# A nanobody against a FeoA domain protein

The starting design is a nanobody that sits across the strands of its target, a FeoA domain protein, and extends its CDR3 loop toward a neighbouring helix. Every structure and every shift in binding described here comes from prediction, not measurement.

Target sequence: MHKEAALSSLSEGGKGSIKSISADGPMRDRLRSLGLIEGCTVECLHKGPSGGIAAYLICGAVIAIRREDADKIIAEICDESQISP

Starting nanobody: QVQLQESGGGLVQAGGSLRLSCAASGRTSSIILMGWFRQAPGKEREFVATVNWSDGKTVYADFVKGRFTLSRDNAKNMVYLQMNSLKPEDTAVYYCGALGDDDDDGFVRRIQYWGQGTQVTVSS

A model of the two together, with the target as the first chain:
Amino acid sequence: MHKEAALSSLSEGGKGSIKSISADGPMRDRLRSLGLIEGCTVECLHKGPSGGIAAYLICGAVIAIRREDADKIIAEICDESQISP
Amino acid sequence: QVQLQESGGGLVQAGGSLRLSCAASGRTSSIILMGWFRQAPGKEREFVATVNWSDGKTVYADFVKGRFTLSRDNAKNMVYLQMNSLKPEDTAVYYCGALGDDDDDGFVRRIQYWGQGTQVTVSS
């Protein structure tokens, strides 16, 4: 059973797919221009030491996203143990 | 700014091994992650392996399947990619890439720093 959670909740090594992007038009347009769309695979690669930024592998691209922006991206996650508080 | 320089590429037969090196210089204290990417002709650059600069944890692409090992030497600002059991499909230009926290280009950032690339050719 898959769970939906904010991208920011994915722990290092966690995997899923982009379900939806709840951000408004400019942020949504920026993400789409980078190729980040619903259905893209996602893996959290590394989190910064402060927890305010993390690097993700999204559809083959390595993208760093601030926590506050990753909060607005919903991923479908297969393994609840890969979700951090 | 961060500068990256790769070395260690070359021609090797299938089943062989190569070790790639990447040296970082400049403002290396801003590095969040560093790693290896590759690009075969006509294909997009793809992720191979990265290391978290703060804690040394590594992540590998699924196709690696234990054949490659990424290691680092923080004192020398070096990362290494030991590539074993090479296959012709591993033929590509291998790039060292780094992500820093010193630039802000909005709410998302791509890898900002790239080396010039080193050719790896695996003959069958």

Numbering runs sequentially along each chain, not by an antibody scheme, and all edits are in the binder. Its CDR1 and CDR2 gather around target H46, while its framework residues F37 and F47 cover target V62, L45 and L57. CDR3 meets target M27, R30, L31 and L34 on the helix, and binder R109 pairs backbone to backbone with target A64.

## CDR3 between helix and strand

Problem 1. What follows from changing D to F at position 105 and V to G at position 108, both in CDR3?

Solution. The pair comes out ahead in the prediction and becomes the running best. Binder D105 has no stable partner, whereas F105 lies against target I53, A64, I65 and R66, a largely nonpolar patch that plausibly suits a ring better than a carboxylate. Binder G108 gives up valine's contacts with helix and strand but hydrogen-bonds through its backbone to target R30. Neither edit can take the credit alone.

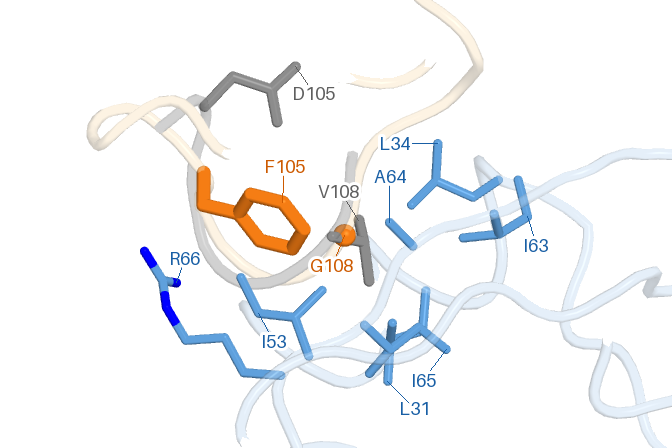
D to F at position 105 and V to G at position 108 near target L31, I53 and R66, with old side chains gray, new ones orange and target residues blue. Only one of the repeated predictions is pictured each time, with dashes for its possible hydrogen bonds; the text counts only contacts that most of the models share.

Problem 2. How does the design fare with K to Y at position 57 in CDR2, plus L to P at position 99 and D to A at position 101 in CDR3?

Solution. It ranks far lower, and the edits are dropped. Beforehand, binder K57 grazes target E12 and H46, binder L99 meets target A64, and binder D101 meets target I53. Afterwards the nanobody cannot be placed reliably. Proline may distort the base of CDR3, but its effect is not isolated.

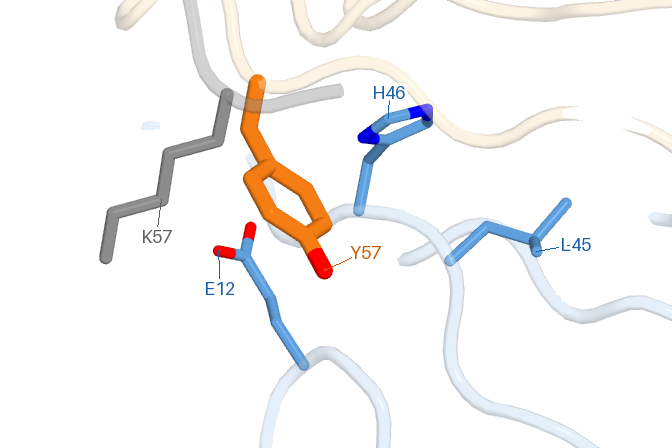
K to Y at position 57, beside target E12, L45 and H46.

Problem 3. What about F to W at position 107 with G to A at position 108?

Solution. The pair is predicted to be neutral, so the running best stands. Binder W107 keeps phenylalanine's contacts with target P26, M27 and R30 and adds target D69. Binder A108 loses the backbone hydrogen bond to target R30 and only brushes its surroundings. The effects may cancel, or both may be small.

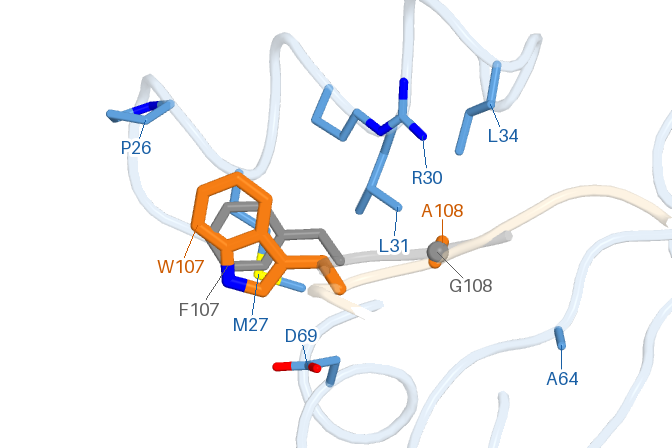
F to W at position 107 and G to A at position 108, with target P26, M27, R30 and D69.

Problem 4. How does F to V at position 105 compare with the running best?

Solution. It ranks about level and is not kept. Valine still reaches target I53 and R66 but lets go of target A64 and I65. A smaller nonpolar side chain apparently suffices here.

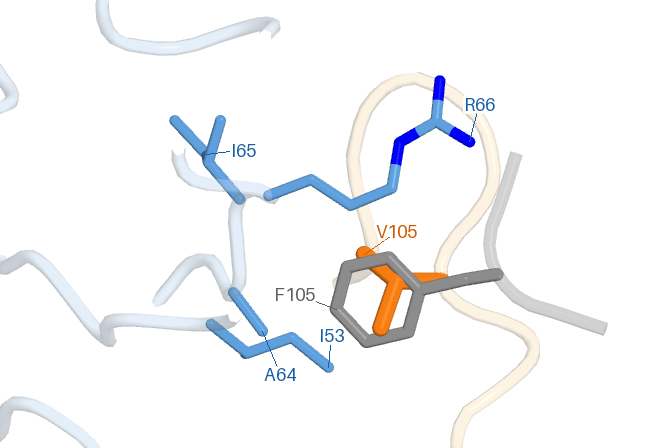
F to V at position 105, with target I53, A64, I65 and R66.

Problem 5. What does D to E at position 101 do?

Solution. The prediction hardly moves, and aspartate stays. The longer glutamate keeps the charge but has no lasting contact with target I53, suggesting that aspartate's contact there contributes little.

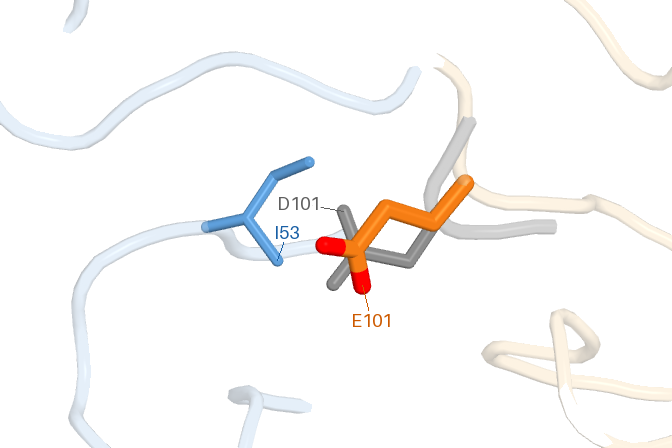
D to E at position 101, near target I53.

Problem 6. Take L to G at position 99, G to N at position 108 and R to K at position 110. Where does this CDR3 rank?

Solution. It comes out far behind and is discarded. In the running best, these positions supply contact with target A64 and L34 and hydrogen bonds to target R30 and the backbone of target S33. The variant has no trustworthy modelled placement to compare. Adding a glycine and removing another could alter the loop's shape, though no single edit can be blamed.

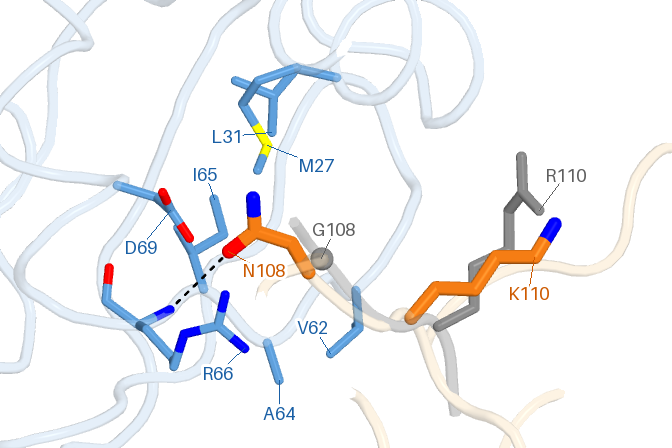
G to N at position 108 and R to K at position 110, with target L31, V62, A64 and I65.

## The loops facing target H46 and R66

Problem 7. What happens when N to R at position 52, in CDR2, accompanies F to V at position 105?

Solution. The combination is predicted to be neutral and is not carried forward. Binder R52 turns a hydrogen bond with target E12 into a salt bridge, while retaining contact with target H46 and the bond to target K47's backbone. Binder S54 leaves target P49, binder D55 escapes the like charge of target E12, and binder V105 again loses target A64 and I65. Since that valine is neutral alone, arginine seems to offer little net gain.

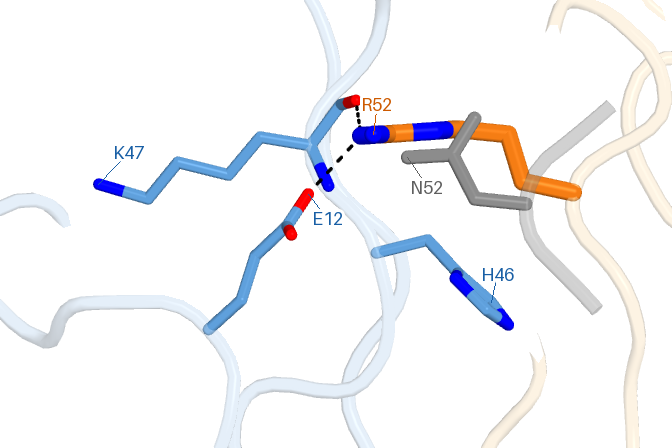
N to R at position 52, with target E12, H46 and K47.

Problem 8. How does CDR3 respond to G to S at position 106?

Solution. The design ranks much the same, so glycine remains. Serine loses glycine's backbone hydrogen bond to target R66 and merely skims target R30. Among other shifts, binder F105 and F107 gain backbone bonds to target R66 and D69, respectively, which may compensate.

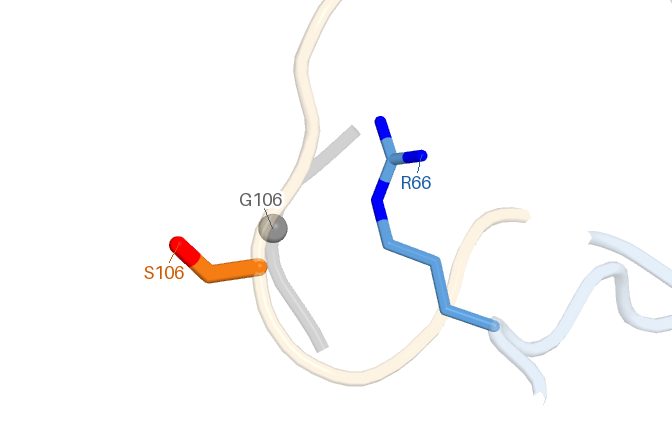
G to S at position 106, beside target R66.

Problem 9. Consider L to V at position 33 in CDR1, with G to D at position 100 and R to P at position 110 in CDR3. What is the effect?

Solution. Together they are predicted to be beneficial, giving a new running best. Binder V33 preserves contact with target H46, and position 100 has no settled partner before or after. Binder P110 stays against target L34 but loses arginine's hydrogen bond to target S33's backbone. Next door, binder I111 gains a main-chain hydrogen bond with target V62. Proline may stiffen the loop in a shape suited to strand pairing, although the edits are not tested separately.

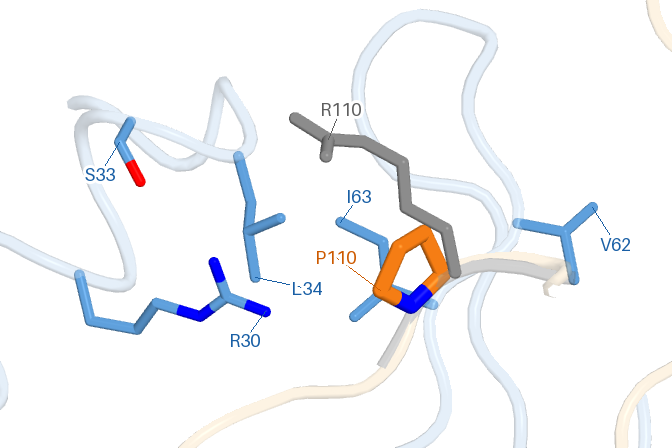
R to P at position 110, with target S33, L34 and V62.

Problem 10. Where does N to F at position 52 leave the design?

Solution. It stays level in the prediction, and asparagine is retained. The ring keeps contact with target H46 and reaches target G48, perhaps offsetting the lost hydrogen bond to target K47's backbone. Meanwhile, binder V33 slips off target H46 and binder F107 gains target L31.

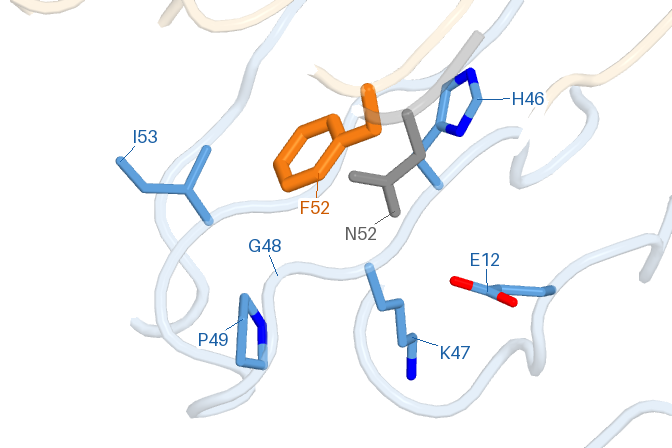
N to F at position 52, with target H46, K47 and G48.

Problem 11. What results from I to F at position 32, in CDR1?

Solution. This edit ranks higher and joins the running best. Isoleucine here only grazes target I53, but phenylalanine spreads across target H46, K47, G48, I53, A54 and A55. Binder D103 also comes against target R66. The gain belongs to this single edit, probably because the broad ring covers surface that isoleucine leaves open.

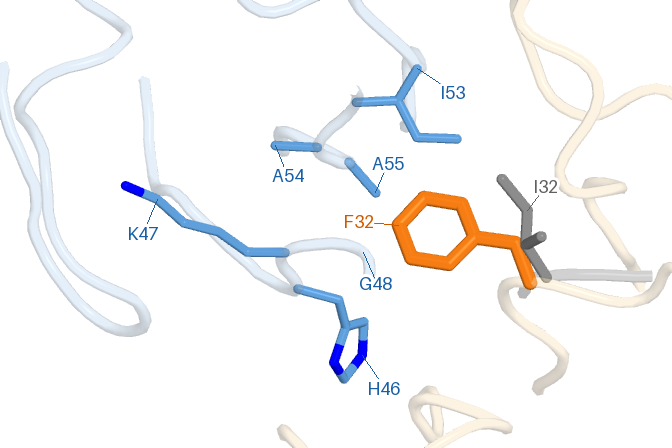
I to F at position 32, with target H46, K47, G48, I53, A54 and A55.

Problem 12. What is expected from N to V at position 52?

Solution. It is predicted to be deleterious and is rejected. Valine touches target H46 but loses the bond to target K47's backbone. Binder S54 and D55 part from target P49 and E12, as they also do in the neutral arginine variant. The likely difference is that arginine keeps the hydrogen bond and phenylalanine replaces it with new contact, whereas valine does neither.

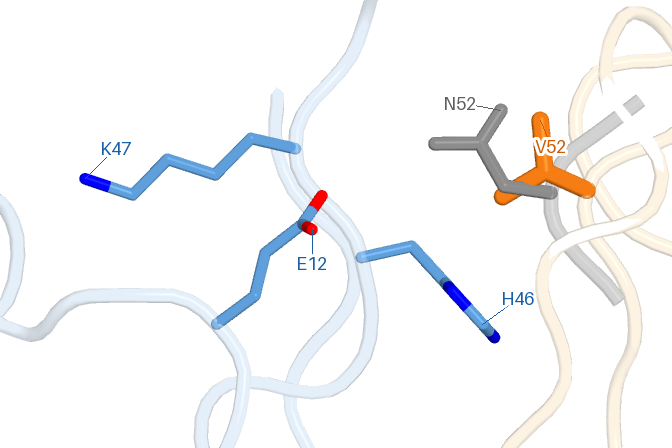
N to V at position 52, with target E12, H46 and K47.

## Along CDR3 and across the target's strands

Problem 13. How do L to K at position 99 and R to K at position 109 fare together?

Solution. They come out behind in the prediction, leaving the running best intact. Both positions keep their interactions with target A64, including the backbone pairing, but binder F105 loses target I53, A64 and I65. A charge in leucine's nonpolar place may disturb the loop, though either edit could be responsible.

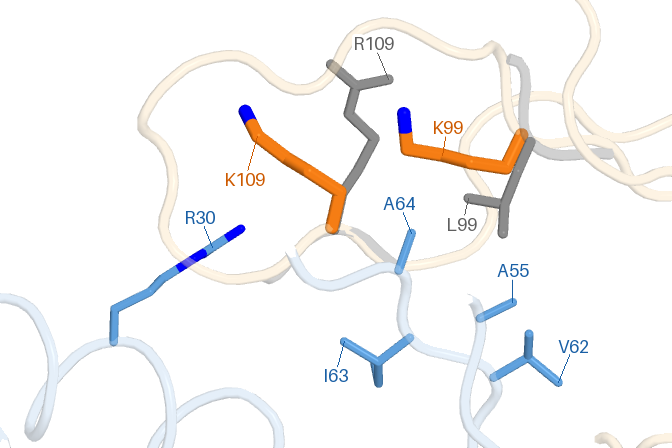
L to K at position 99 and R to K at position 109, with target V62, I63 and A64.

Problem 14. What comes of D to T at position 101 with G to N at position 106?

Solution. The ranking is essentially unchanged, and neither is adopted. Threonine, like aspartate, only brushes target I53. Asparagine loses the backbone bond that glycine now makes to target R30, and binder D62 loses its salt bridge with target K15. Neither interaction appears decisive.

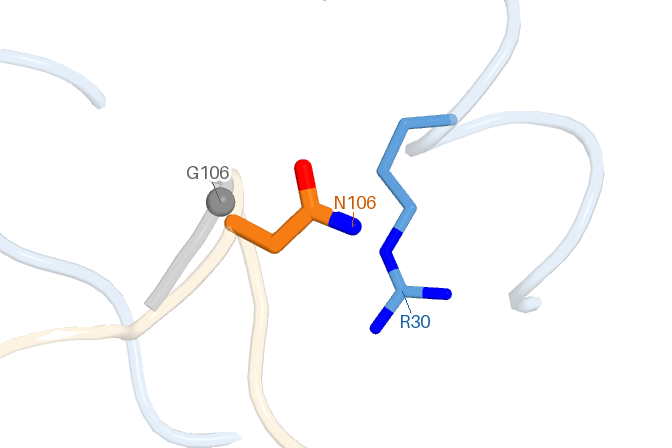
G to N at position 106, beside target R30.

Problem 15. How does D to Y at position 103 compare?

Solution. It is predicted to be neutral, so aspartate stays. Tyrosine maintains contact with target R66 and adds a backbone hydrogen bond to it, while binder F107 reaches target L31. The contacts do not explain why these additions bring no gain.

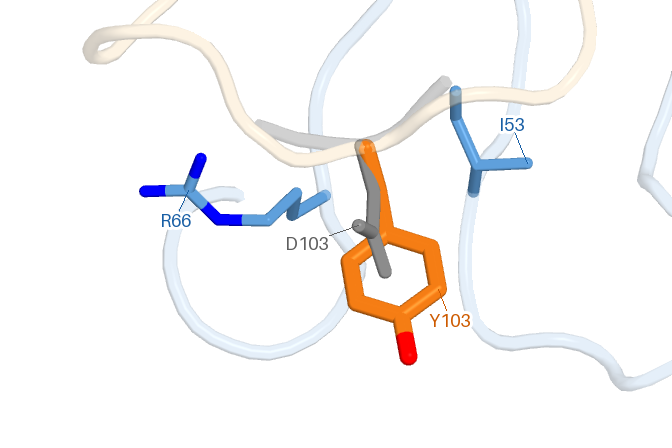
D to Y at position 103, with target I53 and R66.

Problem 16. What does I to W at position 111 do?

Solution. The design ranks lower, and isoleucine is kept. Tryptophan still rests against target V62, but the main-chain hydrogen bond to that residue disappears. Its bulk probably pushes the paired backbones apart.

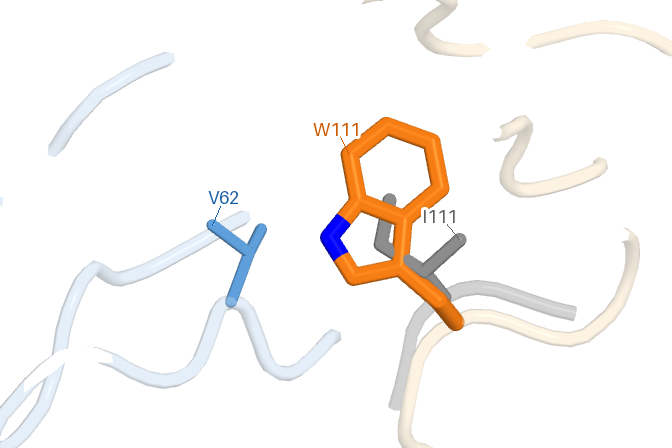
I to W at position 111, beside target V62.

Problem 17. In CDR2, what follows from T to H at position 50, V to S at position 51 and V to W at position 59?

Solution. This step is predicted to be strongly deleterious and is set aside. Binder H50 exchanges threonine's hydrogen bond to target H46 for contact with target L45. Binder S51 loses a faint touch on target H46, and binder W59 keeps target L45 but trades target H46 for G13. Although binder N52 now bonds to target H46, it releases target K47, and binder V33 and F47 lose target H46 and L45, respectively. The larger side chains may crowd this patch, or serine may weaken the nanobody's core.

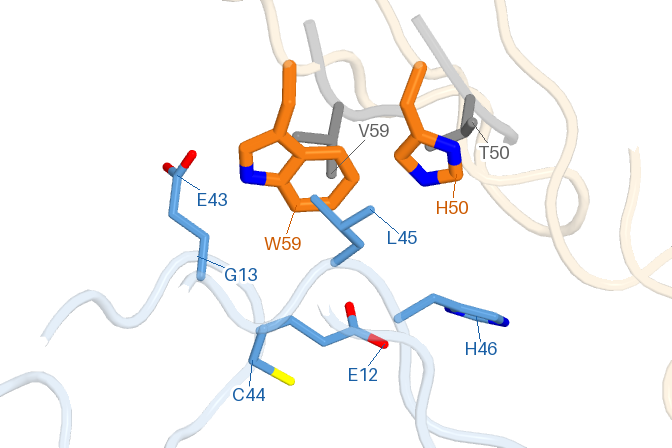
T to H at position 50 and V to W at position 59, with target G13, L45 and H46.

## The whole interface

The overall best design carries the edits of steps 1, 9 and 11 and ranks far higher than the start, with a confidently predicted interface.

Final nanobody: QVQLQESGGGLVQAGGSLRLSCAASGRTSSIFVMGWFRQAPGKEREFVATVNWSDGKTVYADFVKGRFTLSRDNAKNMVYLQMNSLKPEDTAVYYCGALDDDDDFGFGRPIQYWGQGTQVTVSS

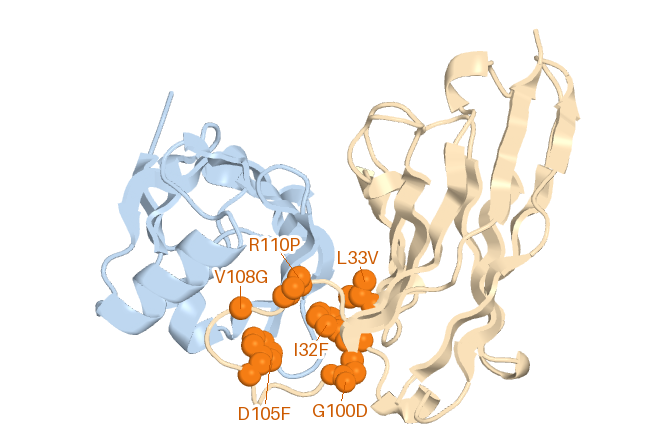
The final complex, with the target pale blue, the binder pale orange and side chains that differ from the start as orange spheres.

Around target L45, H46 and I53, the predictions favor an aromatic ring at binder position 32, supported by compact T50 and V59 and framework F47. Binder position 52 does equally well with asparagine, arginine or phenylalanine, which bond to target K47's backbone or reach target G48.

Along target V62 to R66 and the adjacent helix, they favor a CDR3 whose R109 and I111 pair with the target's backbone. The preferred loop has leucine at 99, a nonpolar side chain at 105, an aromatic one at 107, a tiny residue at 108 and proline at 110, although most of these are tested only in combination. Binder positions 101, 103 and 106 tolerate some variation.

The predictions argue against valine at binder position 52, tryptophan at 111, and the CDR2 combination that enlarges 50 and 59. Replacing binder L99 also looks risky, since every combination that does so ranks lower.